Q: The target is an EthD domain-containing protein.

Target sequence: MAKLVALYNVPADRNAFDAYYFEKHIPLAKSIPGLRRYEVSVGSVASAKGESPYALAAILSFDSLDALQQAMTTPEAAATTADLQNFAQAGVELLVFDTKEV

Starting nanobody: QWQLVESGGGLVQAGGSLRLSCTASGFTFSKVNVAWYRQTAGNEREWVAFIFLLGLIFYAKSVKGRFTISRDNAKNTVYLQMNSLKPEDTAVYYCATLTYDPERGEVYEYWGQGTPVTVSS

Co-folded model of the target and the binder:
């Protein structure tokens, strides 16, 4: 499976971030075709290097890197990426990779 | 008015290089995802390269390692550097973006007019 991981920086207003993310952004992101699994972190995102710069980690799973790439070219993905401007002003890092069981 | 204009196409020998440009007016490329597509006669457009608004880049397997997509925000332009060109790369190349209008909750497709590329053997 391939993963898209979103690491959201700590926002100026955490309550506003959470409200928008769960009420508006997640339903929009769930519309992306080929999305198999959508997980978000619960509680703090811990770091071994002291205070974590991230407030929330999201993990989106797709069948393959090809499926993920195709999904990113869809209208639904365009709407989802544009929506980042509405709540992720503090920044977000996007990571994409394929996986294998070891 | 939102417009995309492609340029840089032409005739080139196999093994040669071309650089395509896509310049936007009416919107800012740094805030949208941009893709290059290509189309041969009688076929559907096929995806070639994608640059995500946060800098993430994807390539179709057929072009990976030969083509490079890049963005110049100062010129509001996205480039496709095409190296080691092959006759099967012959196509009309289009740049495109999918733009979200939050007021209407709608996604719009914007396409350039295309720039033809011919790779001779």
């Amino acid at each position: 499976m391939a993963k898209l991981v979103a690491l959201y920086n700590v926002p100026a207003d955490r309550n506003a971030f959470d409200a928008y993310y769960f009420e508006k952004h997640i339903p929009l992101a769930k519309s992306i075709p080929g999305l198999r699994r959508y997980e978000v972190s619960v509680g703090s995102v811990a770091s071994a290097k002291g205070e974590s710069p991230y407030a929330l980690a999201a993990i989106l799973s797709f069948d393959s890197l090809d499926a993920l790439q195709q999904a990113m070219t869809t209208p639904e993905a365009a709407a989802t990426t544009a929506d980042l401007q509405n709540f992720a002003q503090a920044g977000v890092e996007l990571l994409v990779f394929d996986t294998k069981e070891v | 008015q939102w417009q995309l204009v492609e340029s840089g196409g032409g005739l080139v020998q196999a093994g040669g290089s071309l650089r395509l440009s896509c310049t936007a007016s009416g919107f800012t490329f740094s805030k949208v995802n941009v893709a290059w597509y290509r189309q041969t006669a009688g076929n559907e457009r096929e995806w070639v390269a994608f640059i995500f608004l946060l800098g993430l880049i994807f390539y179709a397997k057929s072009v990976k390692g030969r083509f490079t997509i890049s963005r110049d925000n100062a010129k509001n332009t996205v480039y496709l550097q095409m190296n080691s060109l092959k006759p099967e790369d012959t196509a009309v190349y289009y740049c495109a973006t999918l733009t979200y209008d939050p007021e209407r909750g709608e996604v719009y497709e914007y396409w350039g007019q295309g720039t033809p590329v011919t790779v001779s053997s």

A: All structures and binding outcomes here are computer predictions, not measurements.

Q: Numbering each chain sequentially, what does the binder change L53G+V107I do?

A: Binder L53 in CDR2 touches target T81, and V107 in CDR3 touches target P75 and A79. Predicted binding is about unchanged, so the start remains the running best. I107 keeps both partners, while G53 has no steady contact. New contacts, from binder L54 to target L84 and from the binder's Y59 backbone to target Q69, may compensate.

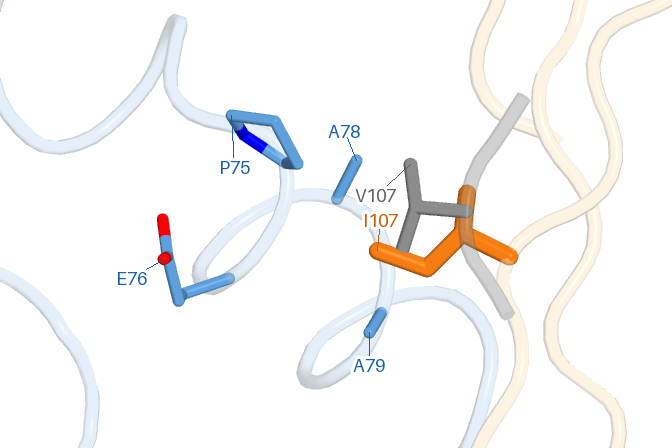
Binder V107I beside target P75, E76, A78 and A79, with the old side chain gray, the new one orange and target residues blue. The close-ups each come from a single predicted structure, whose polar contacts are dashed; only those that persist from model to model count as bonds in the text.

Q: What about L54V+F58V?

A: In CDR2, L54 rests on target L94, and F58 spans target L68, Q69, M72 and V96. The pair is predicted to weaken binding and is dropped. The binder cannot be placed reliably, so lost hydrophobic coverage is only a plausible explanation.

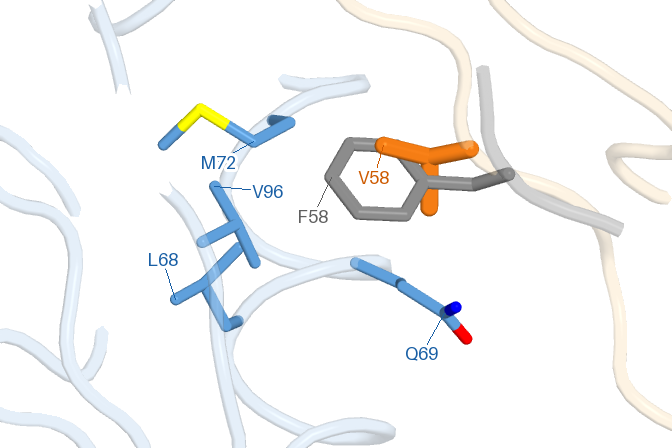
Binder F58V with target L68, Q69, M72 and V96.

Q: And N33V+V107F?

A: N33 in CDR1 hydrogen-bonds to target T81, while V107 meets target P75 and A79. Predicted binding is reduced, and the start stays. No dependable pose emerges. Valine's side chain cannot hydrogen-bond and phenylalanine is bulky, so either could be responsible.

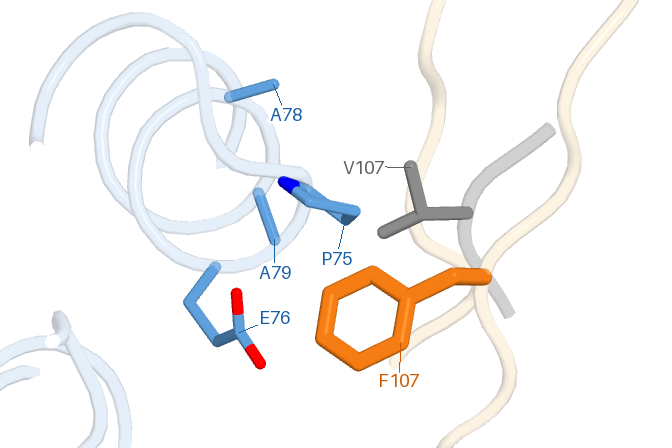
Binder V107F with target P75, E76, A78 and A79.

Q: How does F50Y+V107L fare?

A: F50 in CDR2 lies against target M72 and T73, and V107 against target P75 and A79. The step is predicted to be roughly neutral and is not kept. Y50 retains only T73 and L107 only P75, suggesting that the lost contacts contribute little in this setting.

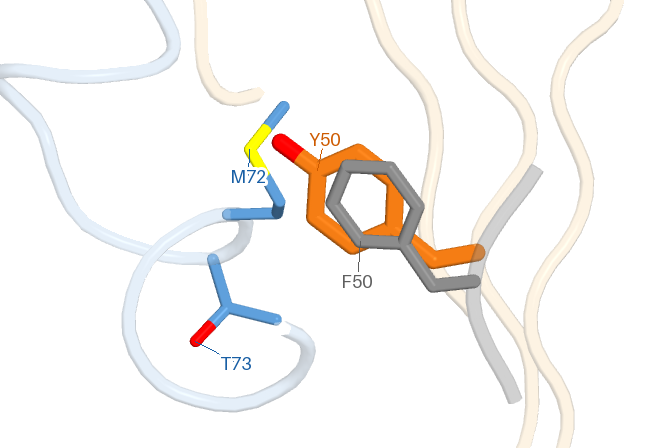
Binder F50Y with target M72 and T73.

Q: What happens with F52W+L98I?

A: F52 in CDR2 covers target M72, T81 and L94, and L98 in CDR3 meets target P75 and A78. Predicted binding is essentially unchanged, so neither change stays. Both residues keep their partners, and W52 also reaches target L4 and hydrogen-bonds to T81. Extra contact evidently need not bring a net gain.

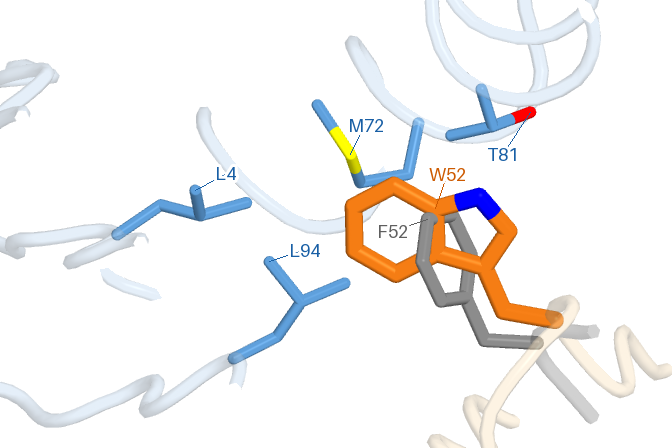
Binder F52W with target L4, M72, T81 and L94.

Q: And F50L+L98V?

A: F50 touches target M72 and T73, and L98 touches target P75 and A78. Predicted binding is greatly improved, making this the running best. L50 keeps both partners, while V98 keeps only A78 and binder V107 eases off P75. Binder K31 now reaches target Q85, binder Y100 reaches target D83, and the binder's Y59 backbone bonds to target Q69. Smaller side chains may let the binder settle better against the helices, though neither change is tested alone.

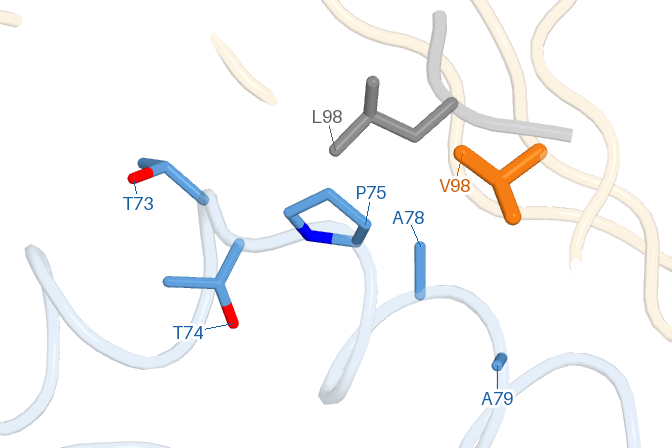
Binder L98V with target T73, T74, P75, A78 and A79.

Q: From there, what does K31R+F58L do?

A: K31 in CDR1 touches target Q85, and F58 covers target L68, Q69, M72 and V96. The pair is predicted to weaken binding sharply and is discarded. R31 only grazes Q85, L58 loses L68 and V96, and binder L53 leaves target T81. Leucine probably cannot span this largely hydrophobic patch as the ring does, but arginine may share the blame.

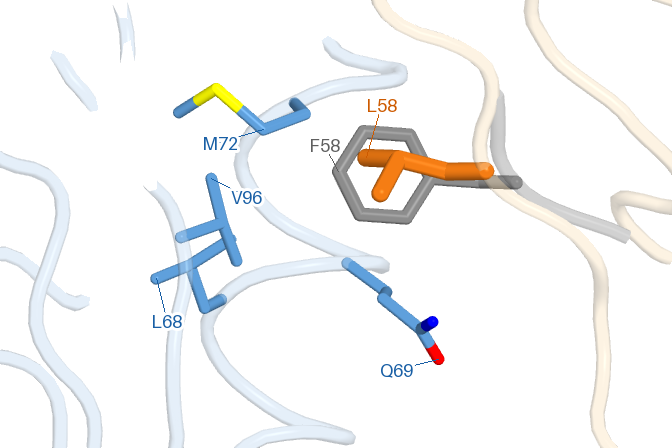
Binder F58L with target L68, Q69, M72 and V96.

Q: What about K31E+L56F?

A: K31 meets target Q85, while L56 in CDR2 sits on target strand residues L94 and V96. Predicted binding is reduced, so the running best stands. F56 adds target L95, but E31 hardly reaches Q85. The fading contact, the reversed charge or the bulkier ring could each be the cost.

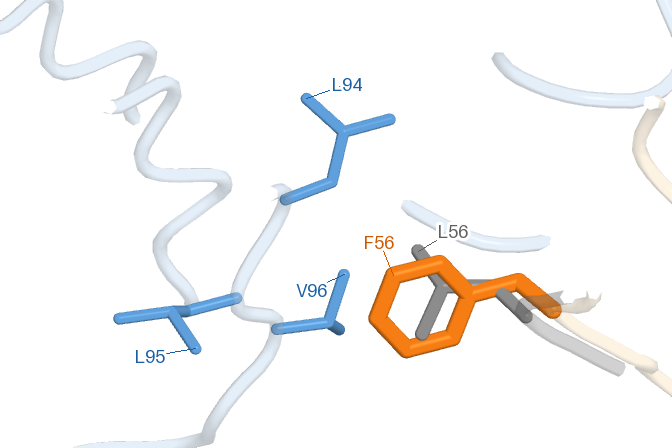
Binder L56F with target L94, L95 and V96.

Q: How does N33D+V107I fare?

A: N33 touches and hydrogen-bonds to target T81, while V107 now only brushes target P75 and A79. The pair is predicted to strengthen binding and is carried forward. D33 preserves the T81 contacts, and I107 lies against target P75, E76 and A79. Binder Y37 bonds to the target's T73 backbone, and binder V98 and E109 gain target A79 and P75 respectively, though binder L56 loses target V96. Isoleucine may fill a gap, but it was earlier part of a neutral pair, so the setting or D33 may matter.

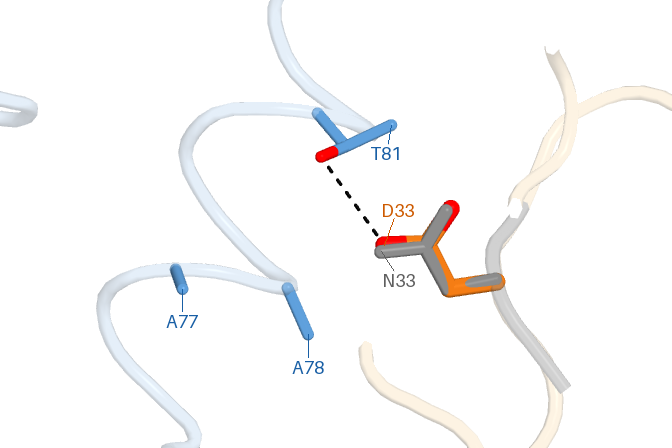
Binder N33D with target A77, A78 and T81.

Q: And L53H alone?

A: L53 rests on target T81. Predicted binding is improved, and H53 joins the running best. Histidine touches the same threonine, while binder D33 keeps its hydrogen bond but no longer packs there. These contacts do not explain the gain.

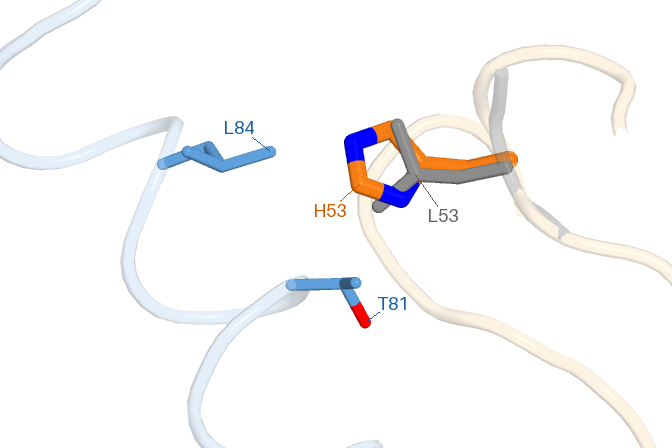
Binder L53H with target T81 and L84.

Q: What does V98Q do?

A: V98 nestles against target P75, A78 and A79. The change is predicted to be strongly deleterious, so valine stays. Q98 holds only A78, and the links from binder Y37, I107 and E109 to target T73, E76 and P75, respectively, disappear. A longer, polar side chain probably fits this nonpolar helix face poorly and displaces its neighbours.

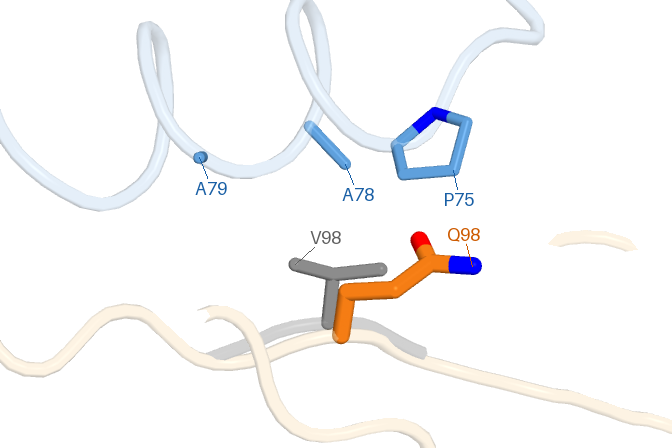
Binder V98Q with target P75, A78 and A79.

Q: What about K31T+Y59Q?

A: K31 touches target Q85, and Y59 in CDR2 bonds through its backbone to target Q69. Predicted binding is about unchanged, and the pair is set aside. T31 keeps the Q85 contact and adds a hydrogen bond. Q59 keeps the Q69 bond, presumably because a backbone interaction needs no particular side chain.

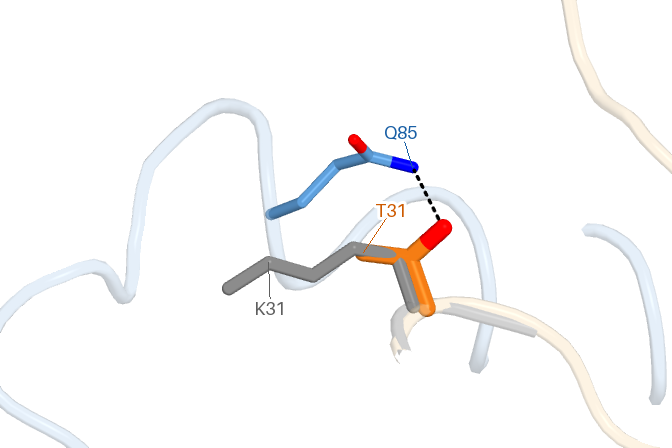
Binder K31T with target Q85.

Q: And D33Y+I107V?

A: D33 hydrogen-bonds to target T81, and I107 covers target P75, E76 and A79. Predicted binding is greatly reduced, so neither change is kept. Y33 trades the bond for contact with target A78, and V107 merely skims P75 and A79. Binder K31, Y37 and F52 also lose target Q85, T73 and L94, respectively. A bulky ring at 33 may shift the binder, with thinner packing at 107 adding to the cost.

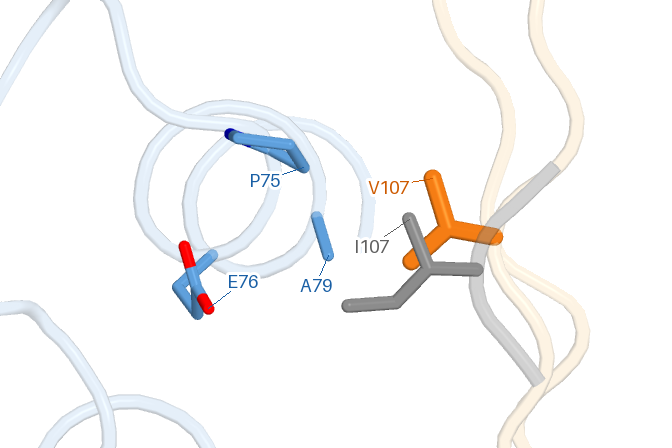
Binder I107V with target P75, E76 and A79.

Q: How does L56I fare?

A: L56 touches target L94. The change is predicted to be about neutral, and leucine stays. I56 reaches target V96 as well, while binder F52 loses target T81, so the gain and loss may cancel.

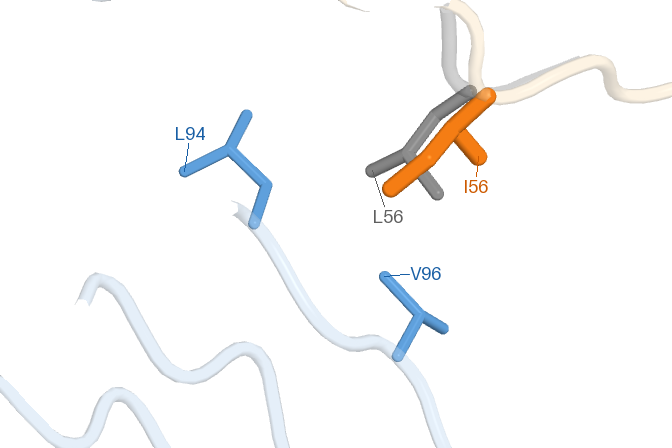
Binder L56I with target L94 and V96.

Q: What happens with D33M?

A: D33 makes its hydrogen bond to target T81. The change is predicted to weaken binding and is dropped. M33 touches target A78 instead, and binder F52 loses target L94. This single change suggests a preference for a short hydrogen-bonding side chain, which also fits the steps containing valine and tyrosine here.

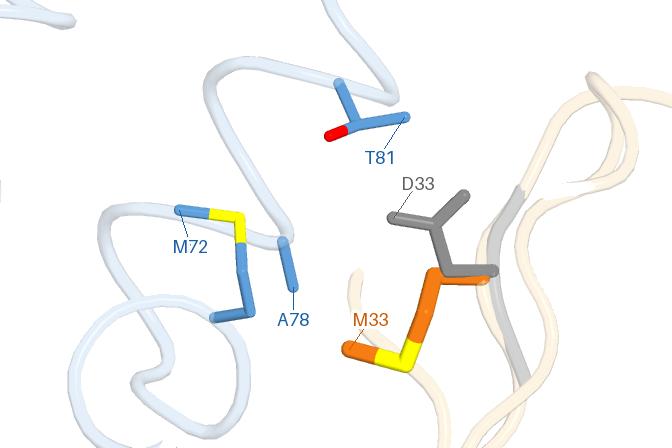
Binder D33M with target M72, A78 and T81.

Q: And Y100M?

A: Y100 in CDR3 lies across target L28, A79 and D83. Predicted binding is sharply reduced, so tyrosine remains. M100 keeps A79 and D83 but misses L28, and binder I107 loses target E76. The broad, rigid ring probably bridges these helical segments better than a flexible chain.

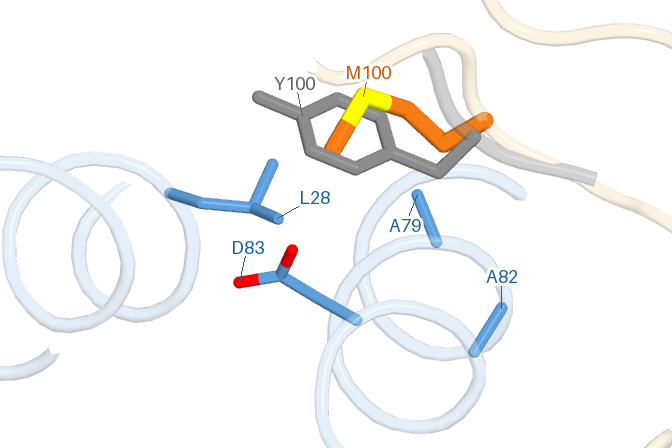
Binder Y100M with target L28, A79, A82 and D83.

Q: What does L50N+L56R do?

A: L50 touches target M72, and L56 touches target L94. The pair is predicted to be strongly deleterious and is discarded. N50 hydrogen-bonds to the M72 backbone, R56 moves to target V96, and binder F52 loses L94. An amide and a charge likely substitute poorly for hydrophobic packing, though their effects cannot be separated.

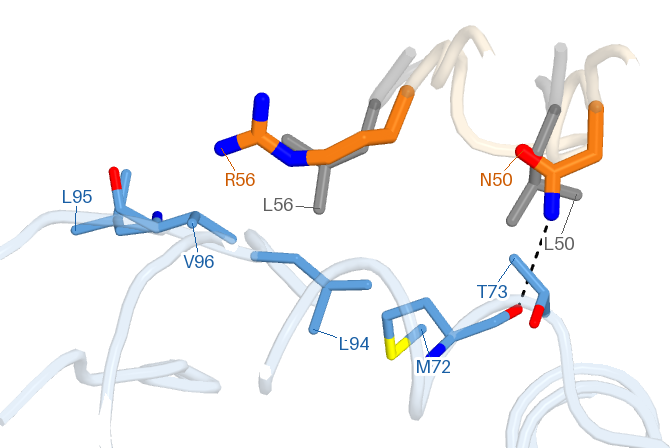
Binder L50N+L56R with target M72, T73, L94, L95 and V96.

Q: Which design is best overall?

A: It carries N33D+F50L+L53H+L98V+V107I. Its predicted binding is greatly improved over the start, and its interface is modelled with confidence.

Final sequence: QWQLVESGGGLVQAGGSLRLSCTASGFTFSKVDVAWYRQTAGNEREWVALIFHLGLIFYAKSVKGRFTISRDNAKNTVYLQMNSLKPEDTAVYYCATVTYDPERGEIYEYWGQGTPVTVSS

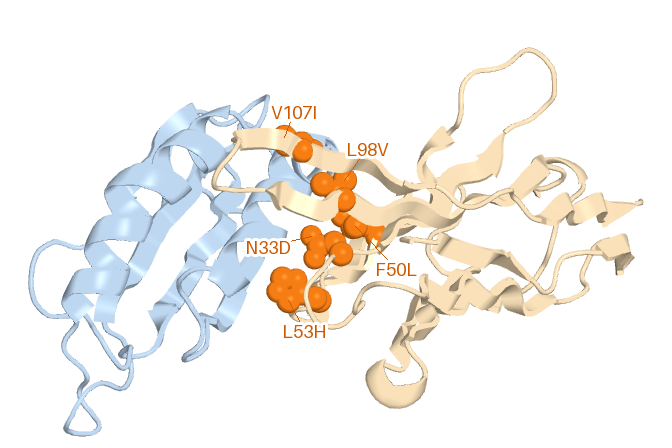
The final complex, with the target pale blue, the binder pale orange and side chains that differ from the start as orange spheres.

Q: What does this target want from a binder?

A: The predictions favor closely fitted nonpolar packing. In CDR3, that means compact valine at 98 and isoleucine at 107 against the target helix around P75 to A79, with tyrosine at 100 reaching target L28. In CDR2, they favor leucine at 50, aromatic rings at 52 and 58, and aliphatic side chains at 54 and 56, together covering target L68, M72 and L94.

Beside target T81, they favor a short hydrogen-bonding residue such as aspartate at binder position 33, and histidine over leucine at 53. The binder framework also takes part, untested by any change: W47 lies on target Q69 and T73, Y37 bonds to the T73 backbone, and K61 forms a salt bridge with target D66.

Single changes argue against glutamine at 98 and methionine at 33 or 100. Paired changes argue, less conclusively, against shrinking 58, placing arginine or glutamate at 31, and making 50 and 56 strongly polar. Added contacts alone do not ensure improved predicted binding.